# Case study: a nanobody against ribosome-binding factor A

The target was ribosome-binding factor A from the Parcubacteria group.

Target sequence: MNYRSERLTKVFEEELSRIIERELEFPGAIVTITSVQFSDKLEHANIGFSVFPSEKAEESLETLNENKFELRRTLAKKVTMKTMPQIDFKIDHGSENAAVVEKLLIDDNNK

Starting nanobody, numbered sequentially rather than by an antibody scheme: EVQLVESGGGLVQAGDSLRLSCTASGRISSDDAMAWFRQAPGKEREFVSVIGASLGLTDYADSVRGRFSISADSAKNTVYLQMNSLKPEDTAVYYCAVLAGGPFRPANDPKSYDHWGQGTQVTVSS

In silico complex, binder last:
């Protein structure tokens, strides 16, 4: 288990969430960061987010994408990293994926 | 006041490379960012690339990602745009711009930028 990677993920997620809440506006929507997944070399961060109501999801994605550079620049002041990763935002459908993974683990255990 | 002068434009063929330069006169803060935009006839200015004060922070429009590379020489107060694998659709006037440090502003929006150069023409023939 890589405890340094897990701690970095938490700090990155917390600071990114704080910056988004402070600096960005999502009229009529609540945007929540739900996951951060780094690539092996920390060159990319895949960021899952949820939007309520869901019809605001595409508009919210556009706002996040328009501000990627400034988000990275602001994060670089708050999180110590050798290289600040590129940020890739994805609308989070994760509850369905978690159920599929859990089912696969249950099936393995029955063997 | 910051004055920006672009150079390096010209006529090239599809597949060729070209390097643009933008030299700033006057003061550029470490909190500033410098960007390239382009404008084809009858179209609005479109974001191409940006580079910030922090080492390694760059971004590109999807249409140029992987083909164009932005870099800076702080000793010369100059930003470069290396344009490889040029296509006819890259034909435009290319503008250099400065995003002054301060409020959180989107780098791909021309309205975020405080100072602009005069532009340099790039023409890519098939």
């Amino acid at each position: 288990m890589n405890y340094r990677s897990e701690r970095l993920t938490k700090v990155f997620e917390e600071e990114l969430s704080r910056i988004i809440e402070r600096e960005l506006e999502f009229p009529g929507a609540i945007v929540t960061i739900t996951s951060v997944q780094f690539s092996d070399k920390l060159e990319h961060a895949n960021i899952g987010f949820s939007v309520f109501p869901s019809e605001k999801a595409e508009e919210s994605l556009e706002t996040l994408n328009e501000n990627k550079f400034e988000l990275r620049r602001t994060l670089a002041k708050k999180v110590t990293m050798k290289t600040m990763p590129q940020i890739d935002f994805k609308i989070d459908h994760g509850s369905e994926n978690a159920a599929v993974v859990e089912k696969l683990l249950i099936d393995d255990n029955n063997k | 006041e910051v004055q920006l002068v672009e150079s390096g434009g010209g006529l090239v063929q599809a597949g060729d490379s070209l390097r643009l330069s933008c030299t700033a006169s006057g003061r550029i803060s470490s909190d500033d960012a410098m960007a390239w935009f382009r404008q084809a006839p009858g179209k609005e200015r479109e974001f191409v690339s940006v580079i910030g004060a922090s080492l390694g922070l760059t971004d590109y429009a999807d249409s140029v990602r992987g083909r164009f590379s932005i870099s800076a020489d702080s000793a010369k107060n100059t930003v470069y745009l290396q344009m490889n694998s040029l296509k006819p659709e890259d034909t435009a006037v290319y503008y250099c711009a400065v995003l002054a440090g301060g409020p959180f502003r989107p780098a791909n929006d021309p309205k975020s930028y405080d100072h602009w150069g005069q532009g340099t023409q790039v023409t890519v023939s098939s």

All structures and outcomes described here were computed, and none was checked by experiment.

## 1. D32G and L57H

With D32G and L57H, the mutant was expected to be a much weaker binder than the starting design, which served as the template. The binder's Asp32, in CDR1, had only grazed target Arg73, whereas Leu57, in CDR2, had rested against target Arg72, Arg73 and Met84. The mutant could not be placed reliably. Histidine may have suited that surface less than nonpolar leucine, or glycine may have loosened CDR1.

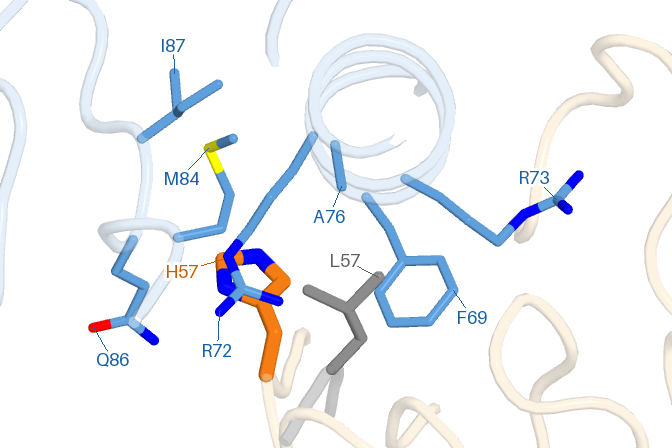
L57H near target Arg72, Arg73 and Met84, with the old side chain in gray, the new one in orange and target residues in blue. The close-ups each come from a single predicted structure, whose polar contacts are dashed; the text counts only contacts that most of the models share.

## 2. V50F and L99R

The predicted effect of V50F and L99R was strongly negative. In the template, Val50 of CDR2 lay against target Phe69, and Leu99 of CDR3 brushed target Glu70. Arginine could in principle have paired with that glutamate, but no dependable complex emerged. Crowding by the new ring and burial of the new charge were both possible causes.

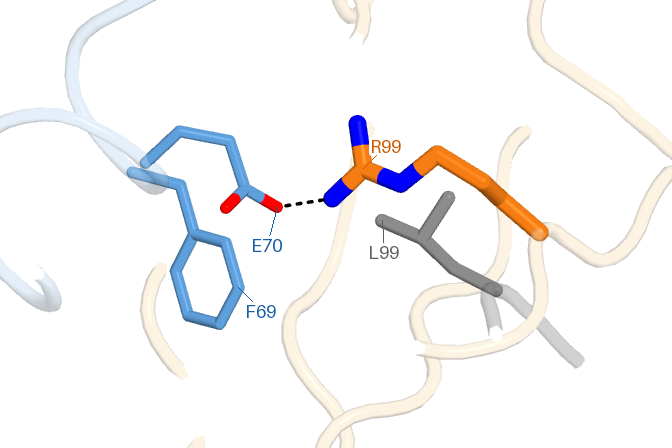
L99R beside target Phe69 and Glu70.

## 3. V50A and L57F

Combining V50A with L57F gave what was expected to be a far weaker binder, with an uncertain position on the target. Alanine removed the methyl groups of binder Val50, which had met target Phe69. Phenylalanine put a rigid ring where Leu57 had fitted against target Arg72, Arg73 and Met84. A gap at one site or a poor fit at the other could have been responsible.

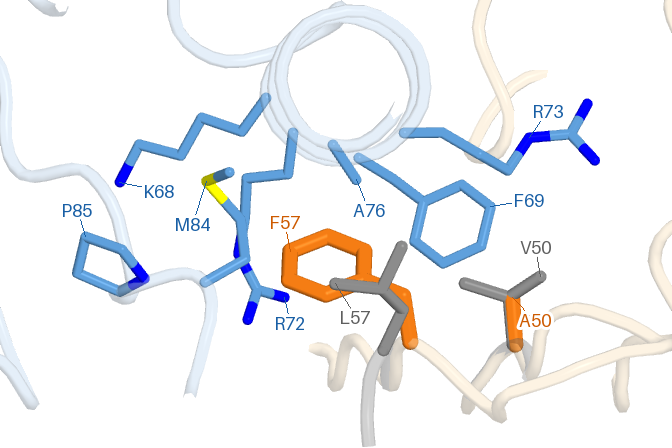
V50A and L57F overlaid on the template's pose, near target Phe69, Arg72, Arg73 and Met84.

## 4. D31T and A33L

For the CDR1 edits D31T and A33L, the predicted effect was sharply negative. The template's Asp31 hydrogen-bonded to target Arg73 through its backbone, and Ala33 touched target Phe69. No trustworthy arrangement was found for the mutant. Threonine retained the backbone atoms but gave up a negative charge near the arginine, while leucine may have needed more room than was available.

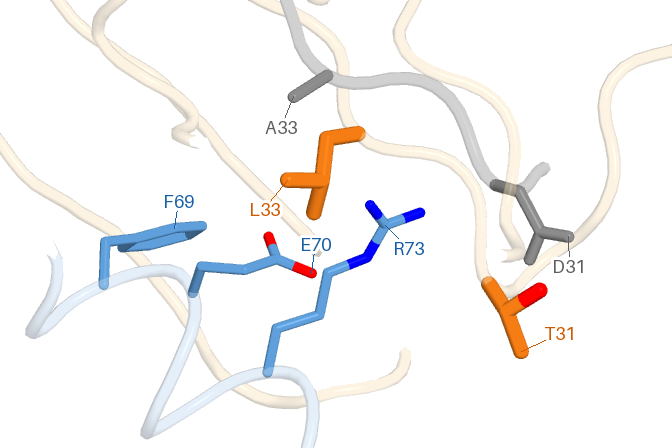
D31T and A33L with target Phe69, Glu70 and Arg73.

## 5. L57R and N108Q

The mutant carrying L57R and N108Q was expected to be a much weaker binder. Arginine at binder position 57 brought a positive charge to a site bordered by target Arg72 and Arg73, making repulsion plausible. The other edit lengthened a CDR3 residue that had only skimmed target Glu66. With the docking unresolved, their contributions could not be separated.

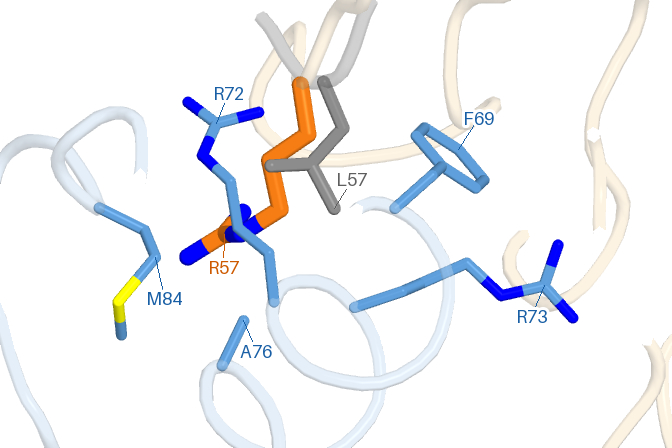
L57R near target Arg72, Arg73 and Met84.

## 6. F104R and N108S

Together, F104R and N108S had a large negative predicted effect. The template's Phe104, in CDR3, nestled among target Glu23, Leu24, Asn67, Glu70 and Leu71, while Asn108 made only marginal contact with target Glu66. Although the glutamates might have attracted arginine, the mutant found no convincing placement. Loss of the ring against the leucines seemed the likelier cause, though neither edit was isolated.

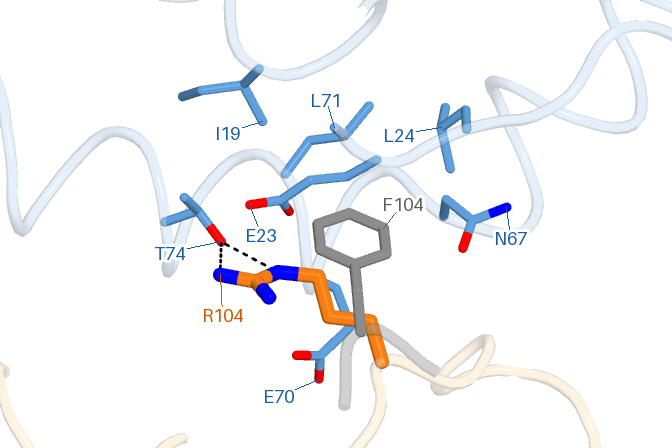
F104R among target Glu23, Leu24, Asn67, Glu70 and Leu71.

## 7. F104Y

F104Y alone was expected to make a much weaker binder. The edit merely added a hydroxyl to the binder's ring, yet the complex could no longer be modelled with confidence. The pocket lined by target Leu24 and Leu71 may have lacked space for the hydroxyl, or a partner to replace the water it would shed on burial.

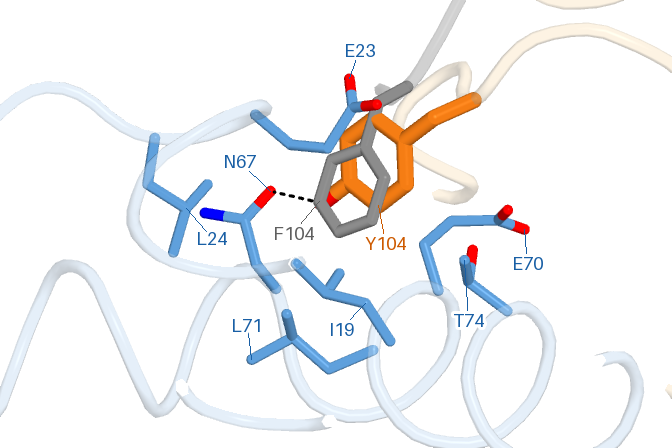
F104Y with target Ile19, Glu23, Leu24, Glu70 and Leu71.

## 8. A33Y and V50M

When A33Y was paired with V50M, the predicted effect was heavily negative, and the binding mode became uncertain. Binder Ala33 and Val50 had both touched target Phe69. Enlarging both at once may have filled the space that the target's ring needed.

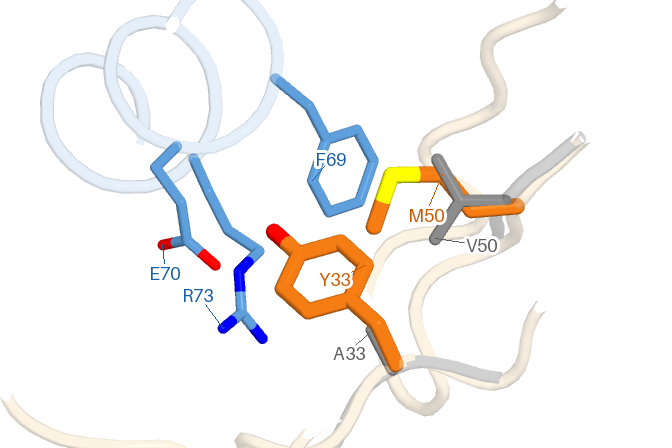
A33Y and V50M superimposed on the template's pose, with target Phe69, Glu70 and Arg73.

## 9. L57Y

The L57Y mutant was expected to be a weaker binder. The binder's new tyrosine lay against target Phe69 but lost the contacts leucine had made with target Arg72, Arg73 and Met84. Because this edit stood alone, it suggested that leucine's compact, branched shape suited the site better than a large, flat ring.

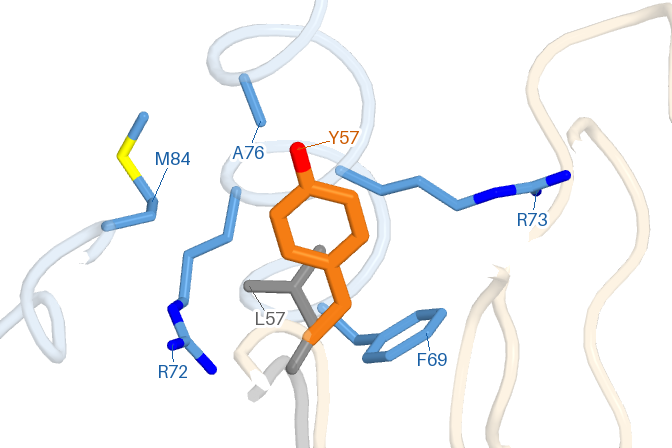
L57Y near target Phe69, Arg72, Arg73 and Met84.

## 10. L57D and D59L

L57D and D59L, both in CDR2, had a negative predicted effect. Binder Asp57 touched target Phe69 and formed a salt bridge with target Arg72, but leucine's contacts with Arg73 and Met84 disappeared. Binder position 59 lost its faint contact with target Phe69 and Gln86, and the backbone of binder Thr58 no longer hydrogen-bonded to Arg72. The new ion pair apparently did not repay these losses.

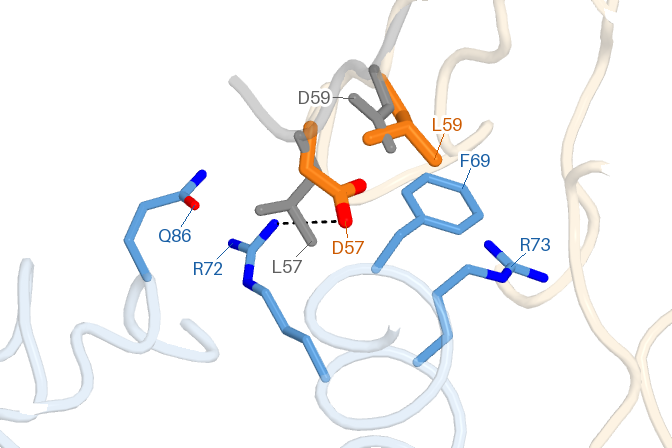
L57D and D59L near target Phe69, Arg72, Arg73 and Gln86, with the old binder overlaid on the new pose.

## 11. G52A and D59N

With G52A and D59N, predicted binding was essentially unchanged, and the template was retained. Both CDR2 positions only grazed target Phe69, before and after, and position 59 lost its slight touch on target Gln86. Elsewhere, binder Leu55, Leu57 and Pro106 gained contacts with target Arg73, Phe69 and Asn67, respectively. Why these brought no advantage was unclear.

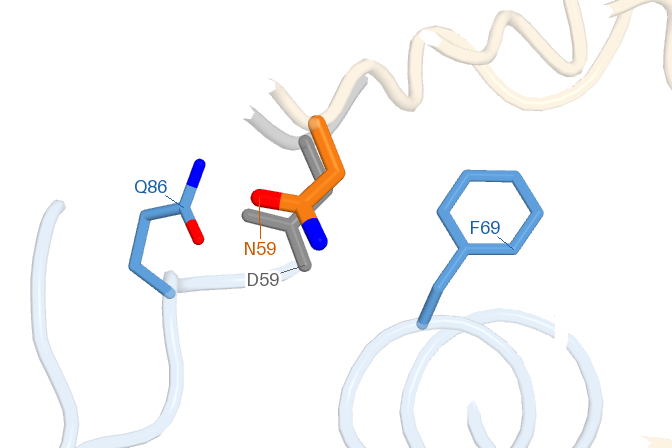
D59N beside target Phe69 and Gln86.

## 12. F104R and P106R

A far weaker binder was expected from F104R and P106R. The template's Pro106 sat at the fringe of target Glu66 and Asn67, and Phe104 filled the neighboring pocket. Two arginines might have complemented this acidic area, but no reliable complex formed in the prediction. Removing the ring, along with a proline that may have shaped CDR3, probably outweighed any attraction.

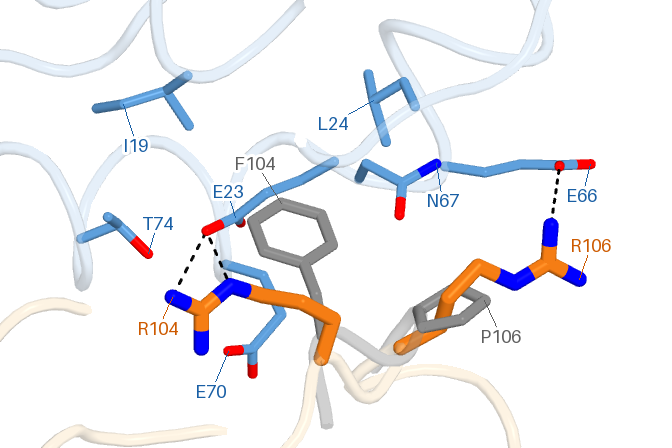
F104R and P106R near target Glu23, Leu24, Glu66, Asn67 and Glu70.

## 13. R105F and N108L

The predicted effect of R105F with N108L was strongly negative, leaving the binder's position in doubt. In the template's CDR3, Arg105 had lightly touched target Asn67 and Glu70, and Asn108 had brushed target Glu66. Such slight contacts did not explain so large a change. Lost charge attraction or an altered loop shape may have contributed.

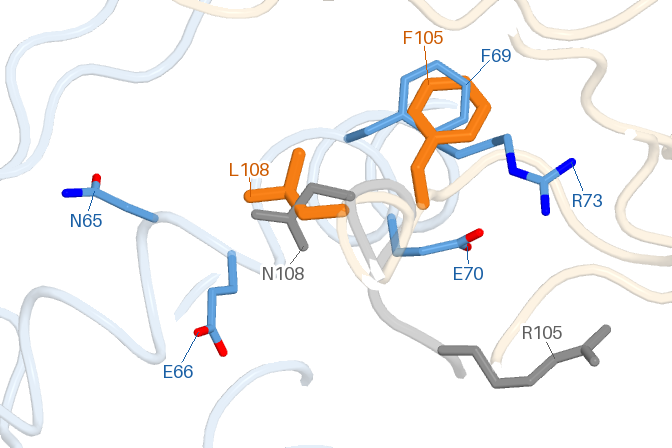
R105F and N108L laid onto the template's pose, near target Asn65, Glu66, Phe69 and Glu70.

## 14. V50F and L57P

Introducing V50F and L57P produced a mutant expected to be a much weaker binder, and its docking was unsettled. Phenylalanine again added bulk where binder Val50 had met target Phe69. Proline lacked the reach of Leu57 toward target Arg72, Arg73 and Met84, and might also have distorted the backbone beside hydrogen-bonding binder Thr58.

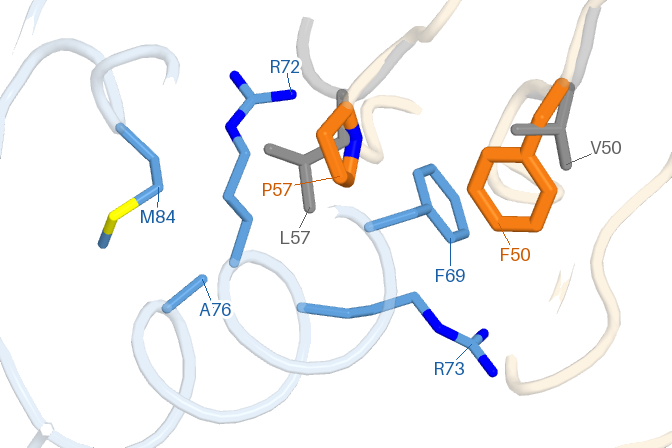
V50F and L57P overlaid on the template's pose, with target Phe69, Arg72, Arg73 and Met84.

## 15. F104Q

On its own, F104Q had a large negative predicted effect. No credible placement remained once a flexible amide replaced the binder's ring. Glutamine could have hydrogen-bonded to target Glu23, Asn67 or Glu70, so the result suggested that nonpolar contact with target Leu24 and Leu71 mattered more than the pocket's polar rim.

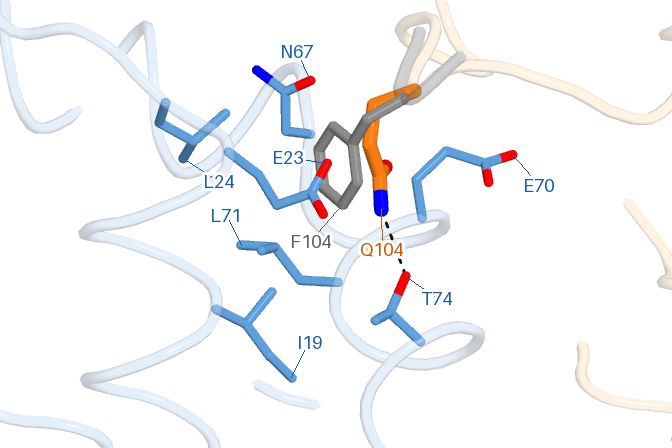
F104Q among target Glu23, Leu24, Asn67, Glu70 and Leu71.

## 16. A33P

The A33P mutant was expected to be a stronger binder and became the new template. Binder Pro33 kept alanine's contact with target Phe69 and also reached target Arg73, while binder Leu57 gained contact with Phe69. Proline probably added nonpolar surface without projecting as far as the leucine and tyrosine tried earlier, and it may have stiffened CDR1.

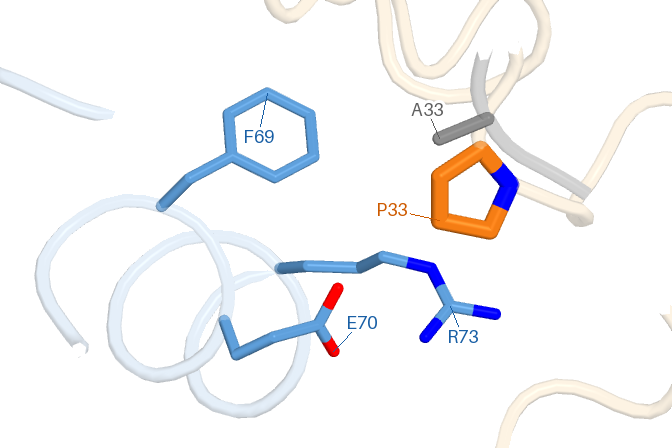
A33P beside target Phe69, Glu70 and Arg73.

## 17. G52D and D109K

Added to the Pro33 template, G52D and D109K had a positive predicted effect, and both were carried forward. Binder Gly52 had scarcely met target Phe69, whereas Asp52 lay against Phe69 and Arg73 and formed a salt bridge with the arginine. In CDR3, Asp109 had lacked a steady partner, but Lys109 formed a salt bridge with target Glu66, which binder Pro106 now also pressed against. Each new charge complemented its surroundings, although their separate contributions were unknown.

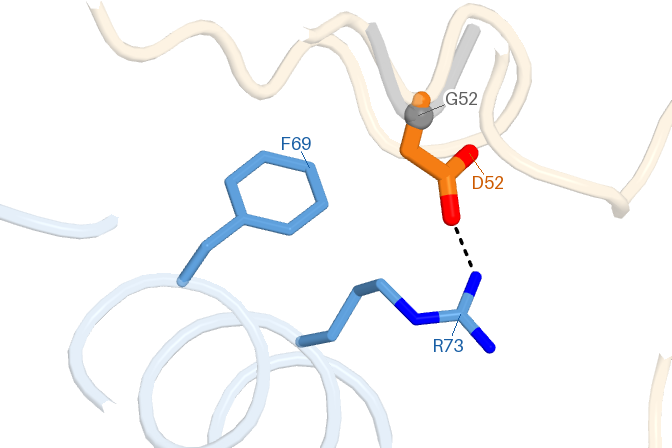
G52D with target Phe69 and Arg73.

## 18. F104D

F104D was expected to give a weaker binder than the updated template and was not kept. The binder's aspartate gave up the ring's pocket contacts, forming instead a salt bridge with target Arg73 and a hydrogen bond with target Thr74. The backbone of binder Ala107 gained a hydrogen bond to target Glu70. However, binder Asp52 lost close contact with Arg73, as did Pro106 and Lys109 with target Glu66. The new polar bonds seemed a poor exchange for a filled pocket.

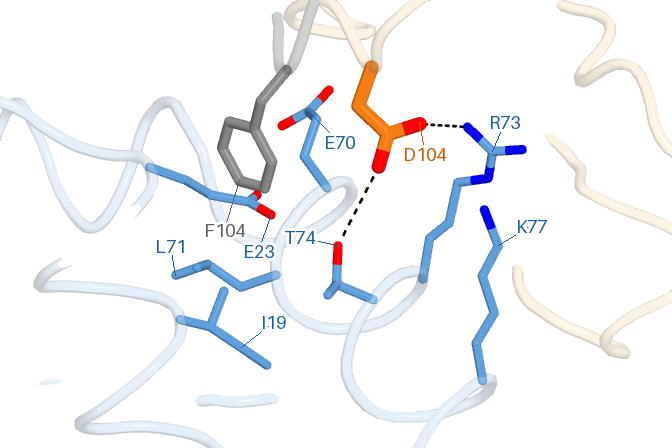
F104D near target Glu23, Glu70, Leu71, Arg73 and Thr74.

## 19. V50I and N108Y

With V50I and N108Y, the mutant was expected to be a stronger binder, and it replaced the template. Binder Ile50 preserved valine's contact with target Phe69 while adding one carbon. Where Asn108 had only skimmed target Glu66, Tyr108 lay along target Glu66, Lys68 and Phe69 and hydrogen-bonded to the backbone of Phe69. Tyrosine's combination of ring and hydroxyl offered a plausible explanation, but isoleucine may have helped too.

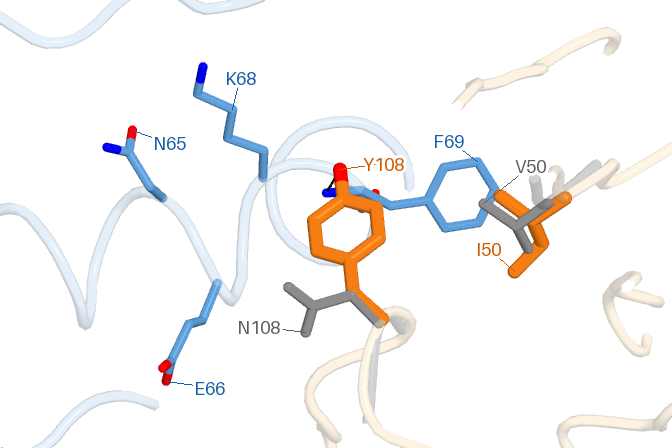
V50I and N108Y with target Asn65, Glu66, Lys68 and Phe69.

## What the target asked of a binder

The best design overall was mutant 19, carrying A33P, V50I, G52D, N108Y and D109K. It was expected to be a much stronger binder than the starting nanobody, and its interface was modelled with confidence.

Final sequence: EVQLVESGGGLVQAGDSLRLSCTASGRISSDDPMAWFRQAPGKEREFVSIIDASLGLTDYADSVRGRFSISADSAKNTVYLQMNSLKPEDTAVYYCAVLAGGPFRPAYKPKSYDHWGQGTQVTVSS

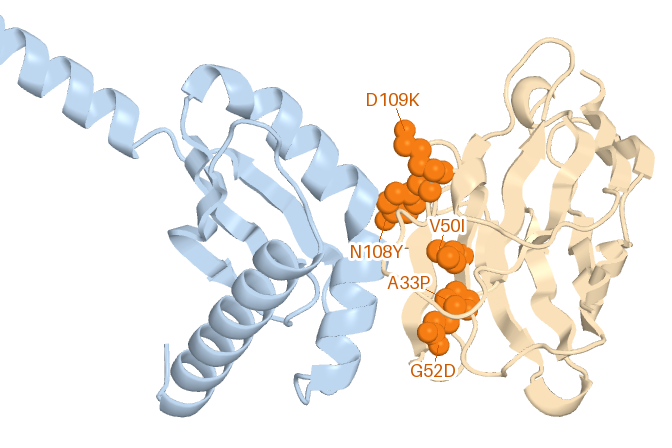
The final complex, with the target in pale blue, the binder in pale orange and side chains that differ from the start as orange spheres.

The predictions favored a close, largely nonpolar fit around the helical target residue Phe69, supplied by binder Pro33, Ile50, Leu57, Ala107 and Tyr108. Compact side chains suited positions 33 and 50, and tyrosine at 108 also offered a hydrogen bond. Binder Leu57 extended this surface to target Arg72, Arg73 and Met84, and Leu55 covered target Arg73, Ala76 and Lys77. Binder position 104 called for phenylalanine in the pocket by target Leu24 and Leu71, where even tyrosine fared badly.

Around this core, the favored design paired binder Asp52 with target Arg73 and binder Lys109 with target Glu66. It also kept backbone hydrogen bonds from binder Asp31 to target Arg73 and from binder Thr58 to target Arg72.

The predictions argued against replacing binder Phe104 or Leu57, even to gain a salt bridge. Large side chains at 33 or 50 and alanine at 50 also looked unfavorable, though these were tried only alongside other edits. New charges were favored where they added a partner for the target while leaving the nonpolar core in place.